# Editing a minibinder against a YqcC-like protein

The target is a YqcC-like domain-containing protein from Oleiphilus messinensis, possibly a single domain of it. All structures and outcomes here are computed, not measured.

Target sequence: MNQSTLRHVDVADISLELCAALRGAQIWTDVAPAPEALQSQLPFCVDKLSFPELIQFVFLPRLTSIVEQGLPLPGKSNIASYAEEYFRLNPVNPHSPVACETILAIIRRFDRICSESNHA

Starting binder: SEEEEGLTPEERRERLEAALEALALYREVMSALMSGEEISEEKLKEAEDAMRKWAEKSGSGPGLAEELIEALKKLAEKLSQ

Predicted starting complex, target first:
């Protein structure tokens, strides 16, 4: 219980930091994906969504639910691997390479706290 | 990190509450803007204040809060035309 509360502060911070970092990197989209894409059978809809869409429309809403409802964190998370691959394949950043590094750091922090949680 | 170790349980609760308020207001304002609804200047300022309070409590630095605030202001200005 207390361990979960500590993690929830981190998850809430991560959620806001990701929103800010995606906007600062100008990869935030104002267009929601097609409803069909959100019904993917794969984790995070990785077969139907780009990485920025996956973060905005699947990952962030899930983090918000975890914090607002006091849900346990996933026991494992591999989001950082998807982020690293995306930024490797999409090196163009019109405003700041530092913003991409910031996004990766935030996501790696989430993966770490999930690994430490042990509650899936 | 040693900085995260300095918080009492009450300070952690205050950080969580500030982050939740900022998230709720960010989502409320963004939802309204994306659906074309009007946002009062007062509500926008409320969201801005919450984001700055979050940044103060979290130690994440003012740059991230200002990115969110700037994004909201640009969207609100575009819709007010």

The 81-residue binder has three helices. Helix 1 lies along target V9, A12, L16 and C19, also reaching V67 and E68. Helix 2 sets W54 against target D13, L16 and E17, while helix 3 covers target A20, R23 and G24. Each step edits the current lead, initially this design, and is compared with it.

## Step 1: L to I at position 23

Problem: What does moving a side-chain branch do in helix 1?

Solution: Predicted affinity increases, and this becomes the current lead. Binder I23 keeps target L16 and exchanges S15 for A12, perhaps a better nonpolar fit, although binder R15 loses its packing on target V9.

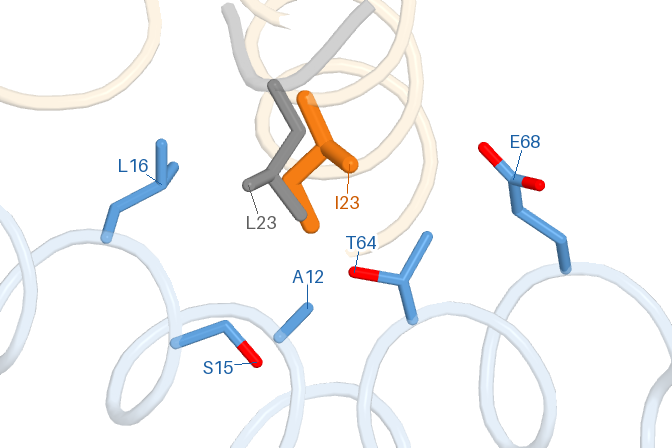
L to I at position 23 near target A12, S15 and L16, with the old side chain gray, the new orange and target residues blue. Throughout, dashed lines are the polar contacts of just the one model drawn; some don't hold up in repeat predictions, and the text doesn't count them.

## Step 2: L to R at position 20, I to Y at position 23

Problem: How do a charge and a ring fare in helix 1?

Solution: The design scores far below the current lead, with no reliable placement. The original residues cover target V67, E68, A12 and L16, a largely nonpolar surface that may reject charge or bulk.

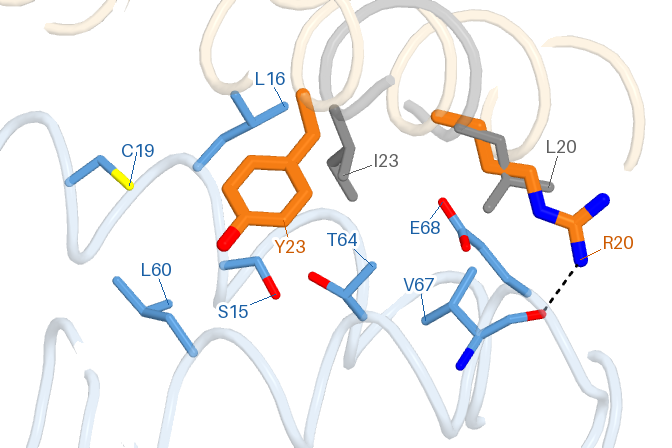
The edits at positions 20 and 23, with target L16, V67 and E68.

## Step 3: L to V at position 20, A to I at position 24

Problem: What if one helix 1 residue shrinks and another grows?

Solution: The modelled interaction gets much weaker, and the pose becomes uncertain. Valine may fall short of target V67, or isoleucine may crowd a position that had no steady contact.

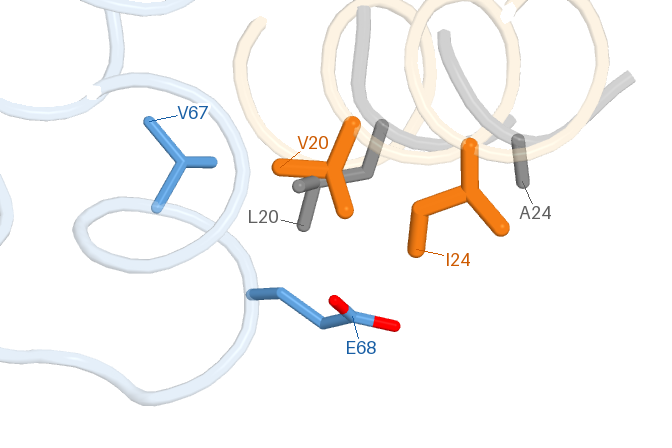
The edits at positions 20 and 24, with target V67 and E68.

## Step 4: Y to R at position 26, A to D at position 71

Problem: What comes of adding charges to helices 1 and 3?

Solution: The pair underperforms in silico. Binder R26 still touches target C19 but loses tyrosine's hydrogen bond to target R23, which it may repel. Binder D71 packs against that arginine without forming a salt bridge.

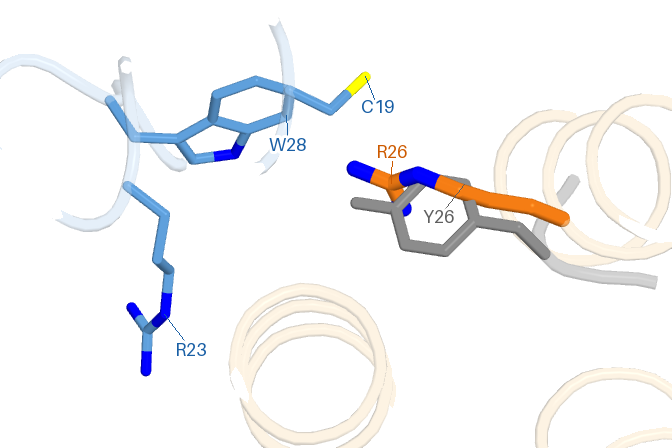
Y to R at position 26, with target C19 and R23.

## Step 5: S to R at position 58, S to I at position 60

Problem: How does replacing serines in helix 2 and the following loop work out?

Solution: Predicted affinity increases, and both edits are kept. Where serine only grazed target D13, binder R58 forms salt bridges with D13 and E17. These probably outweigh the nearby positive charge of target R109 and the lost hydrogen bond from binder S60 to target E17.

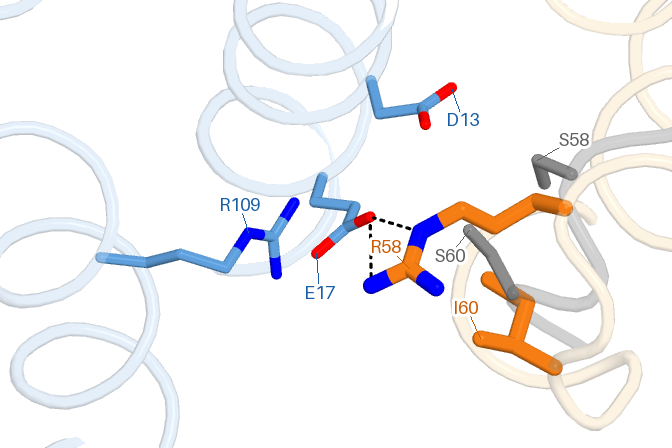
The edits at positions 58 and 60, with target D13, E17 and R109.

## Step 6: M to I at position 34, R to S at position 58, L to V at position 64

Problem: What follows from an edit in each helix?

Solution: Predicted affinity decreases sharply. Binder S58 gives up the salt bridges, a likely cost. Binder V64 only brushes target E17 and A20, and I34 loses methionine's marginal contact with target D30.

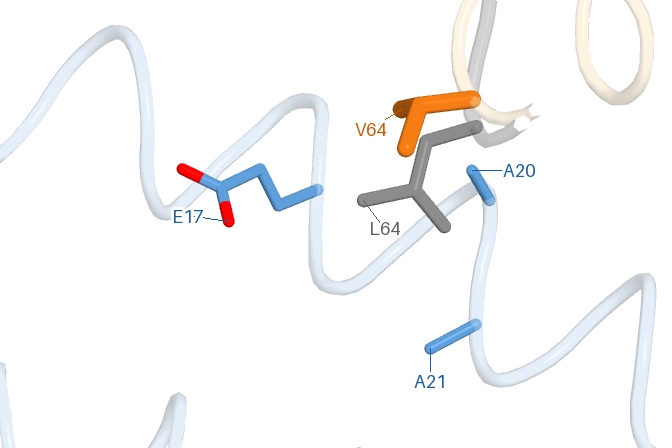
L to V at position 64, with target E17, A20 and A21.

## Step 7: A to F at position 19

Problem: What does an aromatic ring do midway along helix 1?

Solution: It scores far below the current lead, and no dependable pose emerges. Binder A19 sits against target A12, which probably leaves too little room for a ring.

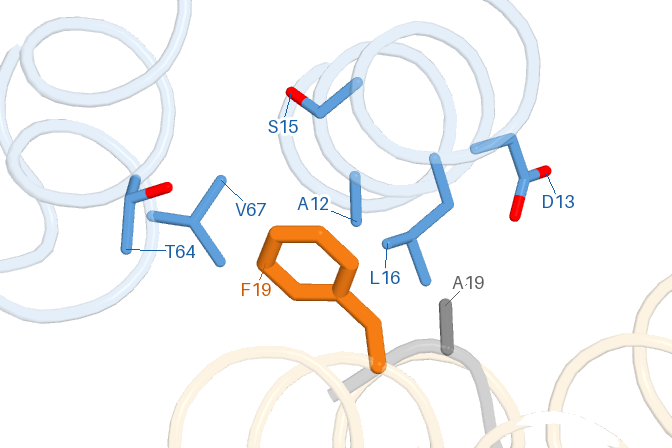
A to F at position 19, with target A12 and L16.

## Step 8: R to M at position 15

Problem: What if this helix 1 side chain stays long but turns neutral?

Solution: The modelled interaction gets far weaker, with no trustworthy placement. Methionine could imitate arginine's packing on target V9 but not its salt bridge to D13, suggesting that the charge matters.

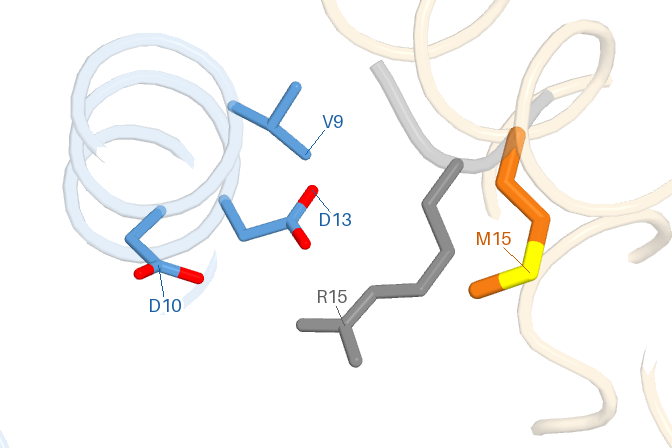
R to M at position 15, with target V9 and D13.

## Step 9: A to Y at position 71

Problem: How does tyrosine fare here in helix 3?

Solution: It underperforms in silico. Binder Y71 keeps target R23 and adds a hydrogen bond to D30, but binder E67 and L68 lose contact with target A20 and L16, respectively. The ring may nudge the helix away.

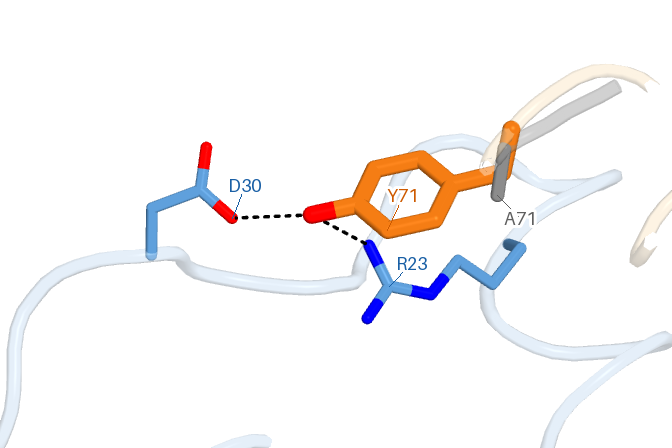
A to Y at position 71, with target R23 and D30.

## Step 10: I to M at position 23, L to V at position 64

Problem: What do nonpolar swaps in helices 1 and 3 achieve?

Solution: Predicted affinity holds about level, so the current lead stays. Binder M23 adds target T64 to A12 and L16, while binder V64 loosens from target E17, A20 and A21. The effects may cancel, or both may be small.

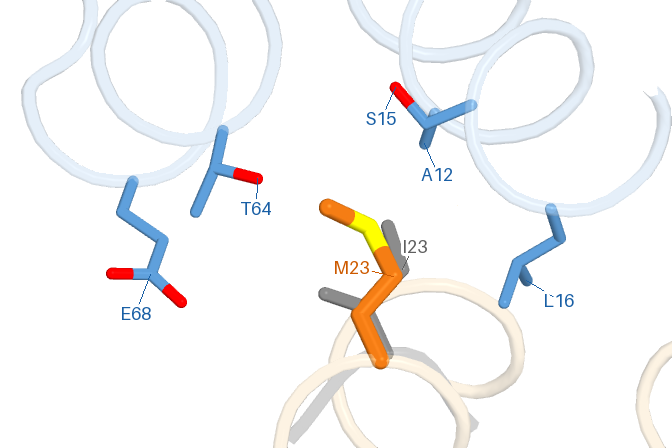
I to M at position 23, with target A12, L16 and T64.

## Step 11: R to K at position 12, Y to I at position 26

Problem: How does helix 1 take these charge-preserving edits?

Solution: Predicted affinity decreases greatly. Binder K12 retains target L6 and adds M1, but binder I26 hardly reaches target C19 and cannot hydrogen-bond to R23. As in step 4, losing tyrosine is a plausible cause, though not isolated.

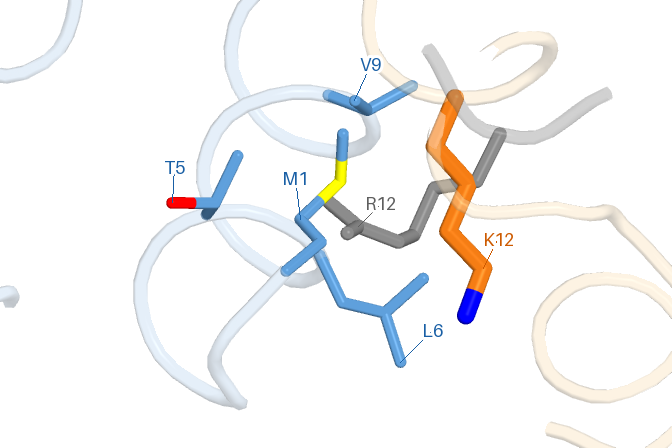
R to K at position 12, with target M1 and L6.

## Step 12: E to S at position 4

Problem: What does removing a charge from the N-terminal loop do?

Solution: The modelled interaction gets stronger, and the edit is carried forward. Binder E4 had a salt bridge to target R7 but lay near negative D10. Serine hydrogen-bonds to D10, apparently replacing repulsion with attraction, and binder R12 gains target V9.

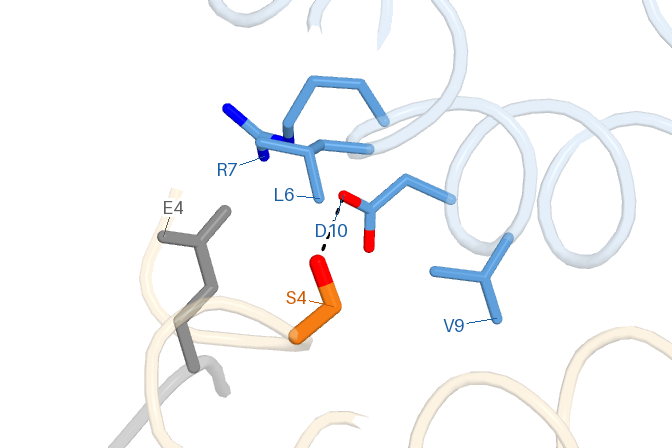
E to S at position 4, with target R7 and D10.

## Step 13: L to Y at position 16, A to V at position 19, R to Y at position 58

Problem: What happens with two tyrosines and a valine across helices 1 and 2?

Solution: The design scores far below the current lead and lacks a credible pose. Added bulk may crowd target V9 and A12, and binder Y58 cannot form arginine's salt bridges.

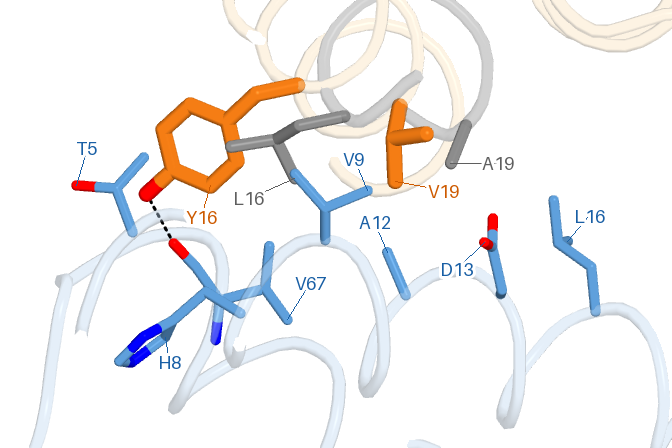
The edits at positions 16 and 19, with target V9 and A12.

## Step 14: E to T at position 3, P to E at position 62

Problem: What comes of editing the N-terminal loop and helix 3 together?

Solution: Predicted affinity is essentially unchanged, and neither edit is kept. Binder T3 rests on target R109 as glutamate did, and position 62 still has no steady contact. New backbone hydrogen bonds to target R109 and D10 bring no evident gain.

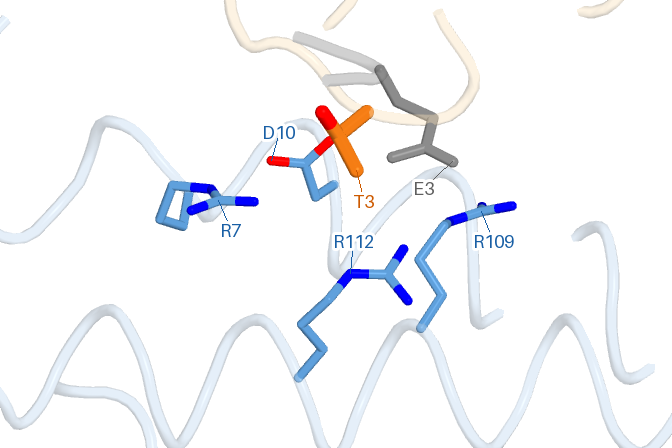
E to T at position 3, with target D10 and R109.

## Step 15: L to R at position 16

Problem: How does arginine compare with leucine here in helix 1?

Solution: It underperforms in silico. Both pack on target V9, so contacts alone do not explain this; a charge may be costly beside that nonpolar residue.

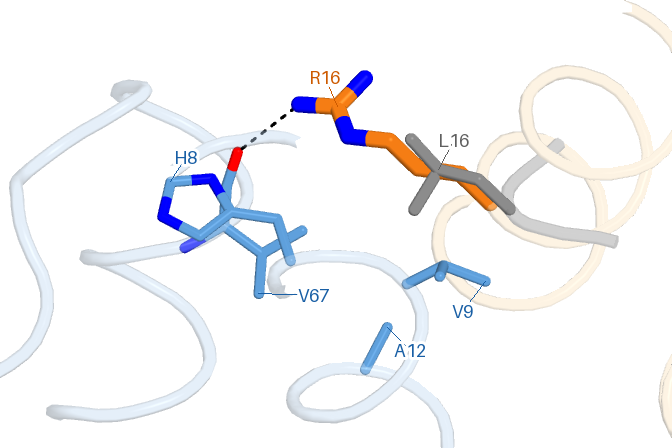
L to R at position 16, with target H8 and V9.

## Step 16: E to Y at position 3, A to S at position 22, L to V at position 68

Problem: How do these edits to the loop and helices 1 and 3 combine?

Solution: The modelled interaction gets weaker. Binder Y3 and S22 keep target R109 and L16, respectively. Binder V68 retains target A20 but loses L16 and C19, so reduced nonpolar cover may be responsible.

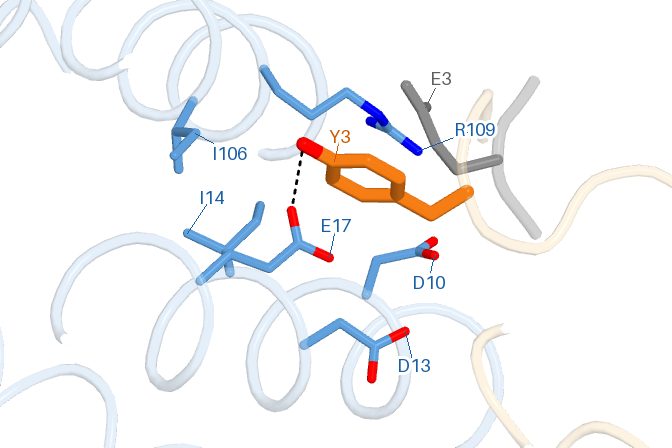
E to Y at position 3, with target D10 and R109.

## Step 17: E to T at position 3, L to M at position 20, E to K at position 70

Problem: What if the loop threonine accompanies edits in helices 1 and 3?

Solution: The trio outperforms the current lead in silico and replaces it. Binder T3 and M20 keep target R109 and V67, respectively. Binder K70 newly grazes target P97, which binder E67 now packs against. That added contact may help, but no edit can be credited alone.

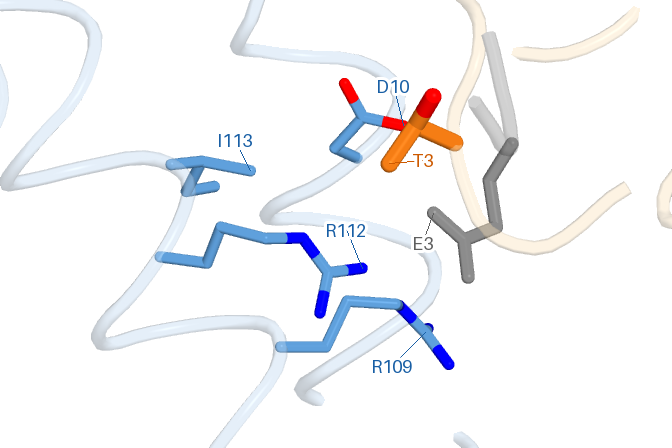
E to T at position 3, with target R109 and R112.

## Step 18: I to M at position 23, R to Y at position 27, L to K at position 64

Problem: What results from these edits in helices 1 and 3?

Solution: Predicted affinity decreases steeply, and the pose changes. Binder M23 and Y27 now meet target V46 and Y82, and binder K64 meets target Q41. Losing the salt bridge to target E68 and leucine's packing on A20 may undermine the original placement.

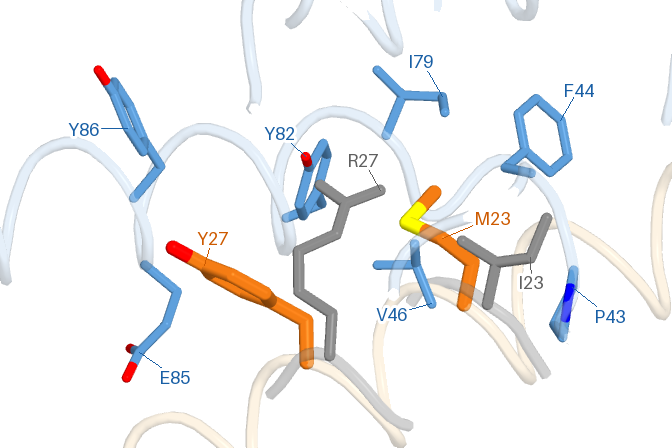
The edits at positions 23 and 27 near target V46 and Y82, with the old binder laid onto the new pose.

## What this target wants

The best design comes from step 17. It scores far above the start, with a confidently predicted interface, and carries T3, S4, M20, I23, R58, I60 and K70.

Final binder: SETSEGLTPEERRERLEAAMEAIALYREVMSALMSGEEISEEKLKEAEDAMRKWAEKRGIGPGLAEELIKALKKLAEKLSQ

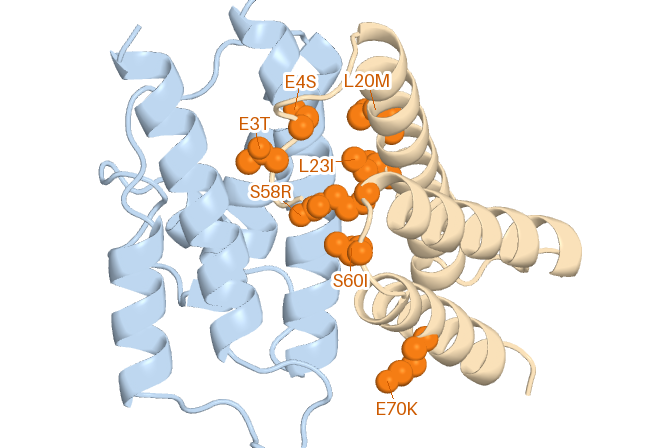
The final complex, with the target pale blue, the binder pale orange and changed side chains as orange spheres.

The predictions favor a nonpolar centre: binder L16 on target V9, a small A19 against target A12, binder I23 on target A12 and L16, and methionine or leucine at position 20 on target V67. Binder L64 and L68 extend this cover around target A20, and binder W54 spans target D13, L16 and E17.

Around that centre, they favor matched polar partners: binder R15 and R58 for the acidic patch at target D13 and E17, binder R27 for target E68, binder Y26 for target R23, and neutral binder S4 beside target D10. They disfavor rings at binder positions 19 and 71, arginine at 16, and removing the charge at 15. Preferences drawn from combined edits, including those at 20, 26, 27, 58, 64 and 68, are less certain.